Biochemist: What surface does the binder cover? The target is a bacterial metallopeptidase family protein, and the starting design is a 66-residue minibinder.

Target: MVVLSRSEFELFVEQALADLPTEILQHMDNVVITISEWPSARELKRARVVHPRQLFGLYEGIPLTKRRANYNLVTPDRIILYRGPLQAAHRTLPALREQIRRTVVHEIAHHFGISEARIRELGY

Starting binder: KVTALQKFVIIGALNRARRLKKEGKLNEETVEEIMLALKQSFEIIGQPDDKLTEETYKEIVKIKNQ

Co-folded model of the target and the binder:
Amino acid sequence: MVVLSRSEFELFVEQALADLPTEILQHMDNVVITISEWPSARELKRARVVHPRQLFGLYEGIPLTKRRANYNLVTPDRIILYRGPLQAAHRTLPALREQIRRTVVHEIAHHFGISEARIRELGY
Amino acid sequence: KVTALQKFVIIGALNRARRLKKEGKLNEETVEEIMLALKQSFEIIGQPDDKLTEETYKEIVKIKNQ
């Protein structure tokens, strides 16, 4: 597995996400990236994932039915990346980079209704 | 130095300002709303930065005045 310190991992995430496709980036104007070490039991249940080493990321936001009419004041949604699972599942830095990019792209696509076929056309 | 996570936050705020400008909705009230969301985003990523916040505000004001 790859072993990066917390701050090395944060820098690596920054570099991995720097050139995401514009179609993905346009959905992130009120979405932030955060980093946690391991998913909680609650987060595993929400993601319907049994083993914590299998959950690499999770989209978390306020449901549309609870948003104010003035959407511009809504707290940003977040994508949580899980450092523990990501590092445990990947043996090289290029493989880790690709999984981080794929994880973010697929969370955005799932939340905003971008098809799997379109995601494959973008190379994810 | 500006981190990539901070850059994502700033880019989002500027794109929101540009969109609102095109829609004729970029005014003092909506600039304040963008800035509140920006500050919340910096806190969420754990990288608050008052100088970056002020510089981003100046850029948004430039967009508003175009």

Structural biologist: It covers a helical stretch, neighbouring strands and nearby loops, where hydrophobic target residues such as L17, V32 and I33 lie among charged ones such as E14, D29 and R78. The binder meets them with its first two helices. All structures and binding effects here are computed, not measured.

Biochemist: The starting design is our current lead. Its R16, in helix 1, rests against target N72. How does R16N alter recognition of the target?

Structural biologist: Predicted recognition worsens. The candidate has no reliable bound position, so its contacts are unknown. Asparagine may be too short to reach that target loop.

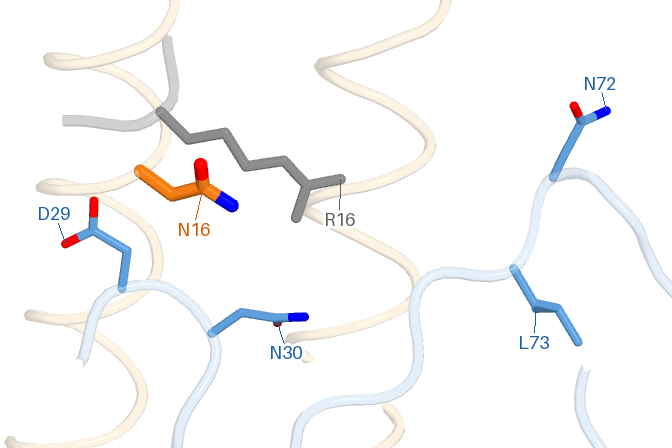
R16N near target D29, N30, N72 and L73, with the old side chain gray, the new one orange and target residues blue. Only one of the repeated predictions is pictured each time, with dashes for its possible hydrogen bonds; only those that persist from model to model count as bonds in the text.

Biochemist: Binder I44, in helix 2, lies against target V32, P76 and R78. How would you characterise the impact of I44K on the bound state?

Structural biologist: The modelled bound state is destabilised, and no convincing arrangement emerges. Lysine probably brings an unwelcome positive charge to a greasy patch beside the target's arginine.

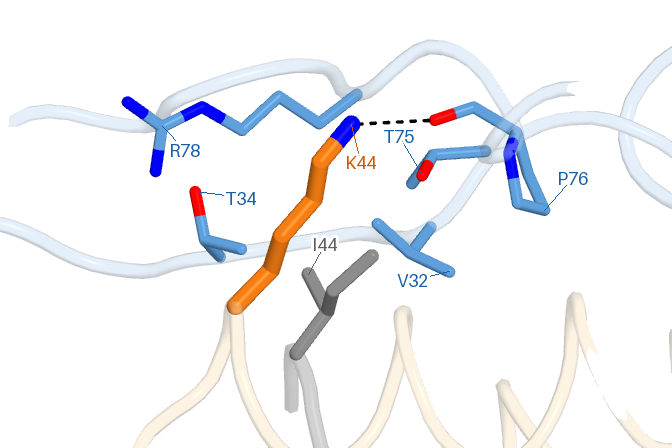
I44K with target V32, T34, P76 and R78.

Biochemist: Binder E33, in helix 2, only grazes target N72. Does E33D increase binding, decrease it or leave it unchanged?

Structural biologist: Predicted binding is essentially unchanged. The shorter aspartate keeps the charge and makes no lasting target contact, suggesting that the original touch matters little.

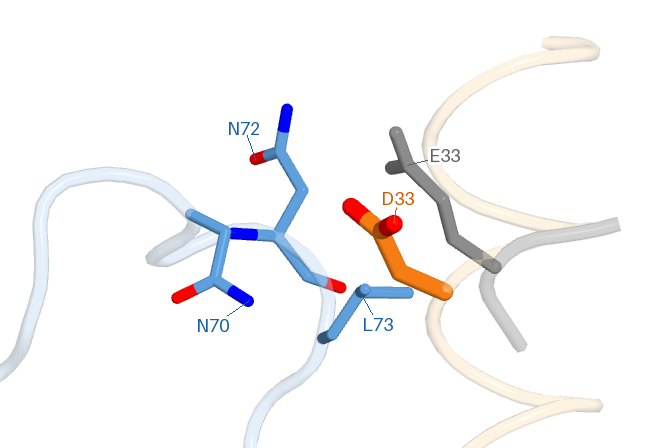
E33D with target N70, N72 and L73.

Biochemist: Back to binder I44 and its contacts with target V32, P76 and R78. Is I44F better, worse or the same as the current lead?

Structural biologist: Worse for predicted binding, and the binder cannot be placed with confidence. Phenylalanine is still hydrophobic, but its broad, rigid ring may not fit.

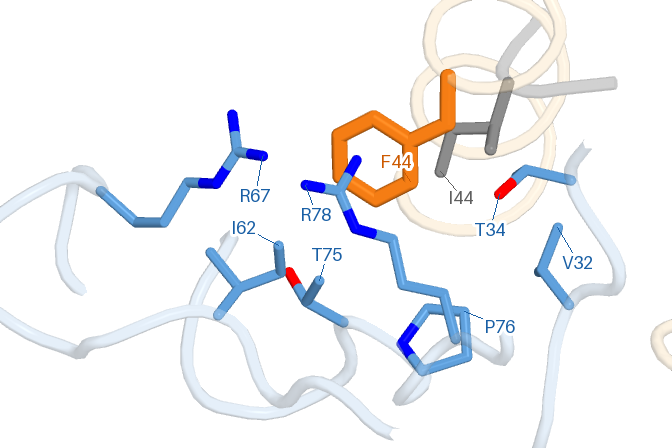
I44F with target V32, I62, R67, P76 and R78.

Biochemist: And how does I44M, replacing the same isoleucine on that patch, affect recognition?

Structural biologist: Computed recognition is about the same. Methionine also touches target V32, P76 and R78. Being uncharged and flexible, it plausibly adapts where lysine and phenylalanine cannot. The current lead keeps isoleucine.

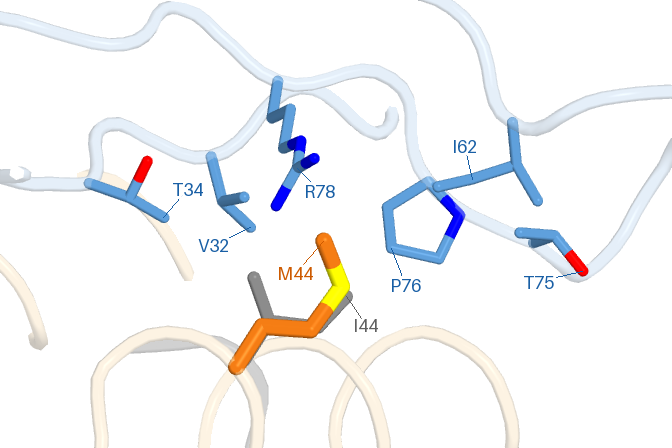
I44M with target V32, T34, P76 and R78.

Biochemist: Binder L36, in helix 2, has no consistent target contact. What does L36I do to the bound state?

Structural biologist: The predicted bound state is effectively unaltered. Isoleucine reaches target V74, but that hydrophobic contact apparently adds little, and the replacement is not kept.

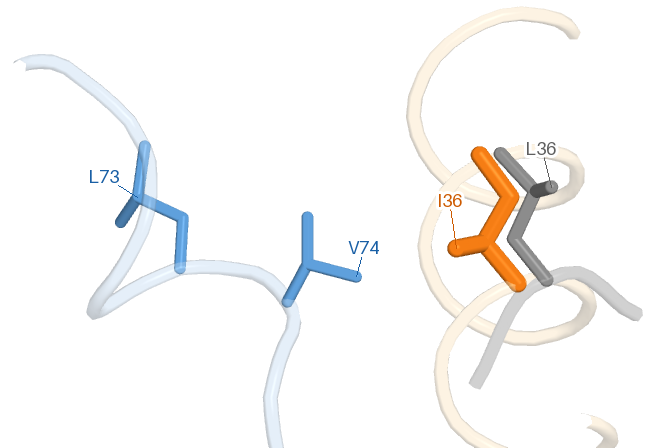
L36I with target L73 and V74.

Biochemist: Binder S41, also in helix 2, brushes target V32 and P76. How would you classify binding with S41V?

Structural biologist: Decreased, in the prediction, with no dependable pose. Valine would seem to suit those nonpolar neighbours, but there may be too little room for a branched side chain.

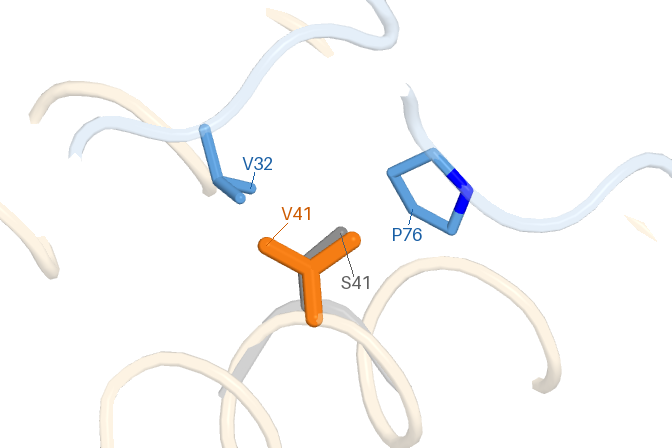
S41V laid onto the earlier design's pose, with target V32 and P76.

Biochemist: How does S41E, at that same lightly touching serine, compare with the current lead?

Structural biologist: It is predicted to bind worse, and its placement is uncertain too. Glutamate adds both length and charge beside nonpolar residues. Both replacements fit the idea that this position needs to stay small.

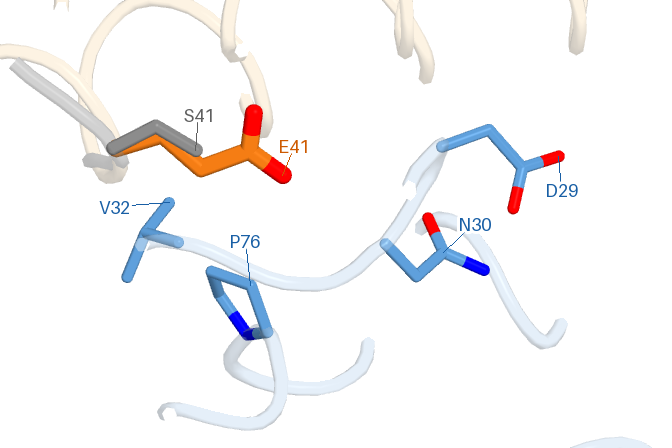
S41E with target D29, N30, V32 and P76.

Biochemist: Binder L20, in helix 1, only just reaches target N72. Does L20I change recognition?

Structural biologist: Predicted recognition hardly changes. Isoleucine has no regular target partner. Elsewhere, binder F8 gains contact with target V31 and V32, and binder N15 with target Q26, without evident benefit. Leucine stays.

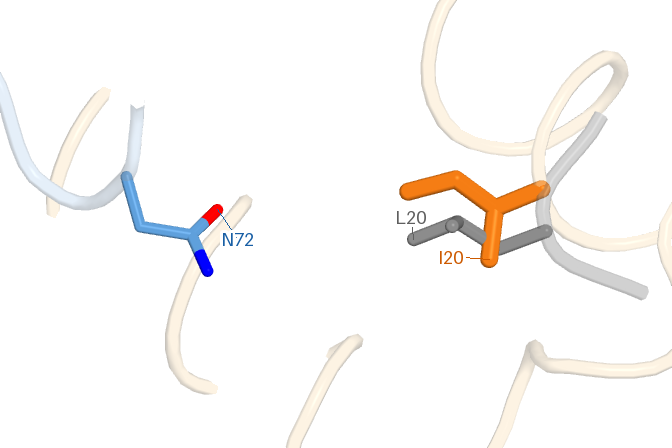
L20I with target N72.

Biochemist: Binder R19, in helix 1, forms a salt bridge with target D29. How does the bound state respond to R19Y?

Structural biologist: Its computed stability is much the same. Tyrosine loses the bridge and finds no steady substitute. The charge pair may contribute little, as is common when water competes for it. The current lead retains arginine.

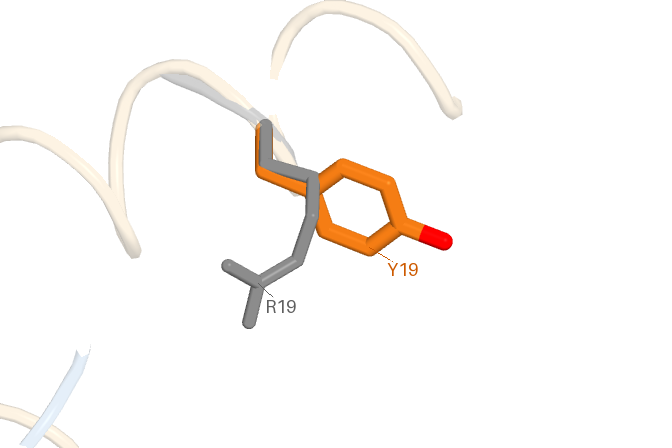
R19Y with the old binder laid onto the new pose and no target residue close enough to draw.

Biochemist: Binder L5, early in helix 1, sits against target I33. Does binding rise, fall or hold with L5A?

Structural biologist: It is expected to fall. No trustworthy pose results, but alanine's lone methyl group probably gives up hydrophobic contact with the target strand.

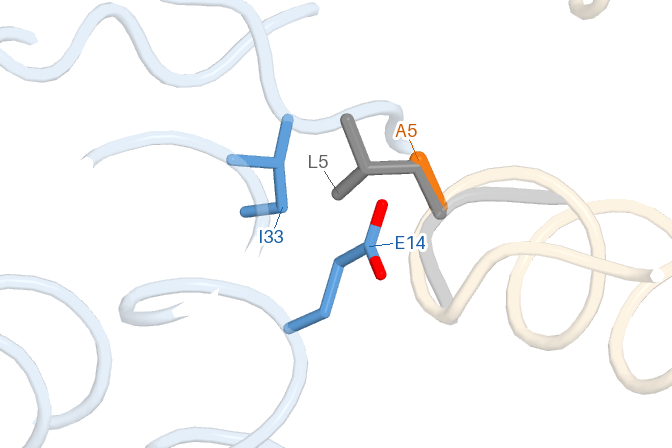
L5A laid onto the earlier design's pose, with target E14 and I33.

Biochemist: Next door, binder A4 touches target E14. Is the A4Y candidate better, worse or the same?

Structural biologist: Better in predicted binding, so it becomes the current lead. Tyrosine lies across target E14, L17 and A18 and hydrogen-bonds to the L17 backbone. Binder F8 also gains contact with target I108, and binder N15 with target Q26. The ring likely helps by covering more of the target helix than alanine can.

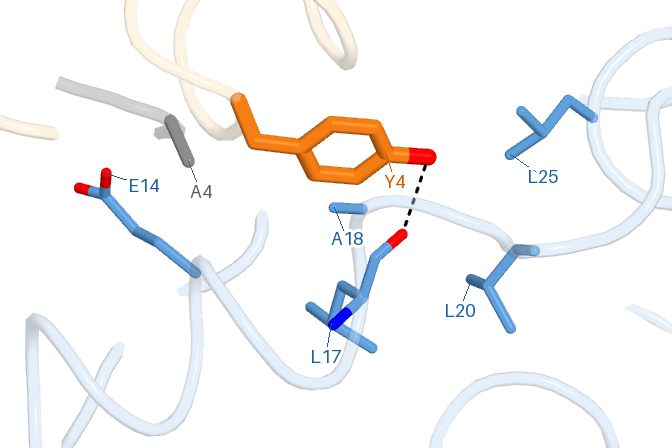
A4Y with target E14, L17, A18, L20 and L25.

Biochemist: In this lead, binder N15 in helix 1 touches target Q26 and hydrogen-bonds to the backbone of target L25, Q26 and M28. How does N15H alter recognition?

Structural biologist: Predicted recognition worsens sharply, leaving no well-defined complex. Asparagine's compact amide can both donate and accept hydrogen bonds, and a histidine ring probably cannot reproduce its geometry against this backbone.

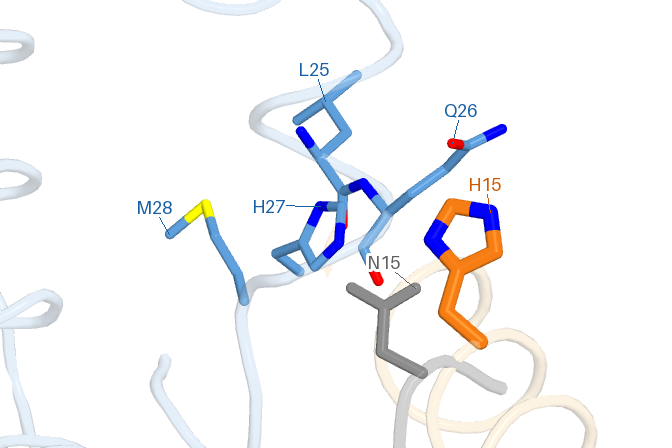
N15H with target L25, Q26, H27 and M28.

Biochemist: Binder G12, in helix 1, makes only glancing contact with target M28, D29 and N30. What is the impact of G12Q on the bound state?

Structural biologist: The modelled bound state is stabilised, and G12Q joins A4Y in the current lead. Glutamine nestles against target M28 and D29 and hydrogen-bonds to the backbone of target N30 and V31. Binder R16 now touches target L73, though it also nears the like charge of target R67. Binder Y4 loses its backbone hydrogen bond, while binder F8 and I11 lose contact with target I108 and L25, respectively. Filling a gap with a hydrogen-bonding amide seems to outweigh those costs, and glutamine also suits a helix better than glycine does.

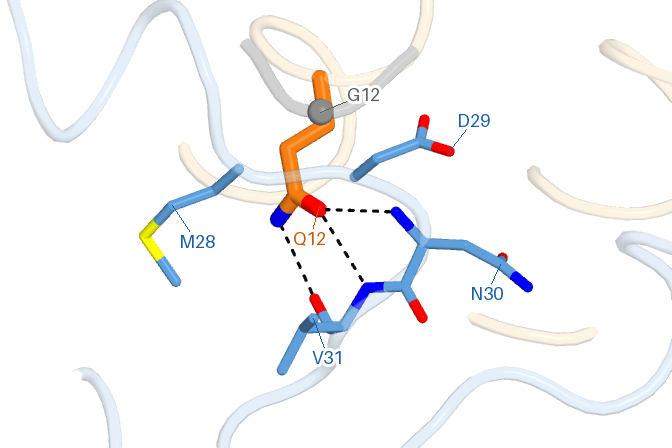
G12Q with target M28, D29, N30 and V31.

Biochemist: Return to binder L5, which rests on target I33. Classify the effect of L5F on binding.

Structural biologist: Predicted binding is greatly increased, and the current lead takes on L5F. Phenylalanine keeps target I33 and adds E10, V13, E14 and I35, while binder V9 gains contact with target V32. The ring appears to fill space between the target's helix and strand. That fits the alanine result too: among these three side chains, more hydrophobic bulk does better.

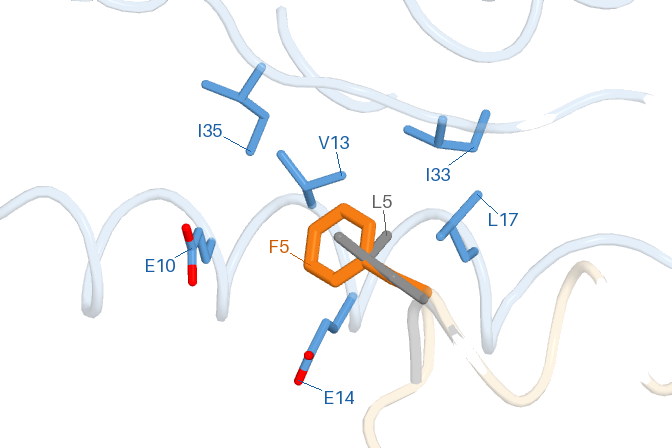
L5F with target E10, V13, E14, L17, I33 and I35.

Biochemist: Binder F8, one turn along helix 1, sits among target L17, L25, M28 and I33. Is F8E better, worse or the same as the current lead?

Structural biologist: Far worse for predicted binding, with no credible docked position. Glutamate would remove the aromatic packing and put a charge in a hydrophobic pocket, which likely explains the loss.

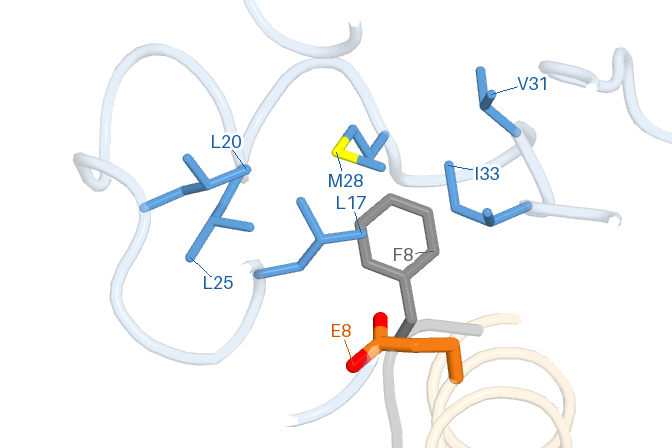
F8E with target L17, L20, L25, M28, V31 and I33.

Biochemist: Binder Q12 now touches target M28 and hydrogen-bonds to the backbone of target D29, N30 and V31. What happens to recognition with Q12H?

Structural biologist: Computed recognition becomes much worse. Histidine contacts target M28 and V31 and hydrogen-bonds to their backbones, but the bonds to target D29 and N30 disappear. Target V32 gains contact with binder I44 and loses binder V9, and binder A37 parts from target L73. The rigid ring may follow this loop less well than flexible glutamine, shifting how the binder sits.

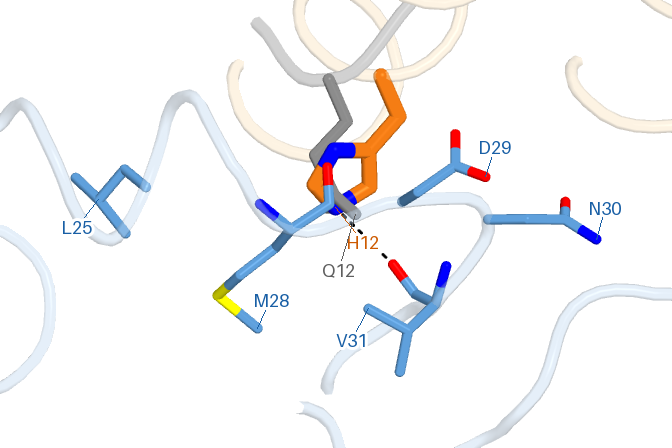
Q12H with target L25, M28, D29, N30 and V31.

Biochemist: Which design is best overall?

Structural biologist: The one carrying A4Y, L5F and G12Q. It is predicted to bind far better than the start, with a confidently modelled interface.

Final binder: KVTYFQKFVIIQALNRARRLKKEGKLNEETVEEIMLALKQSFEIIGQPDDKLTEETYKEIVKIKNQ

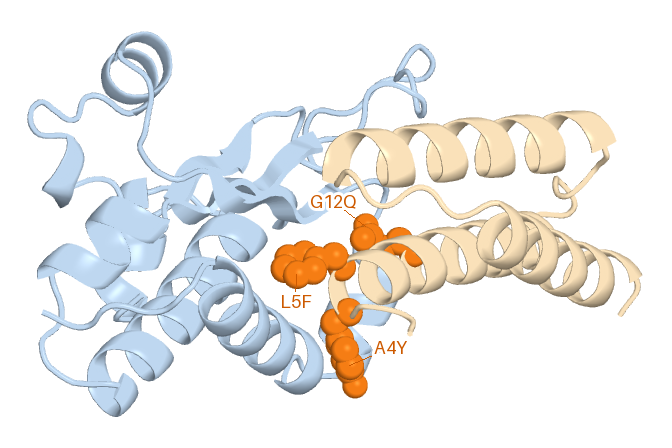
The final complex, with the target pale blue, the binder pale orange and the side chains changed by A4Y, L5F and G12Q as orange spheres.

Biochemist: So what does this target want from a binder?

Structural biologist: The predictions favor an interface carried mainly by binder helix 1, with aromatic side chains followed by polar ones. Binder Y4 covers the target helix, F5 spans helix and strand, and F8 occupies the hydrophobic pocket. The amides of binder Q12 and N15 then hydrogen-bond to the target backbone between L25 and V31. Arginine is preferred to asparagine at binder position 16, where it ends up touching target L73 and pairing with target D29. Binder R19 also pairs with that aspartate, though it appears dispensable in the starting design.

On binder helix 2, the predictions favor a small residue at 41 and isoleucine or methionine at 44, while conservative replacements at 33 and 36 matter little. Across the binder, they argue against shrinking 5 or 16, putting charge at 8 or 44, enlarging 41, placing an aromatic ring at 44, or exchanging the amides at 12 and 15 for histidine.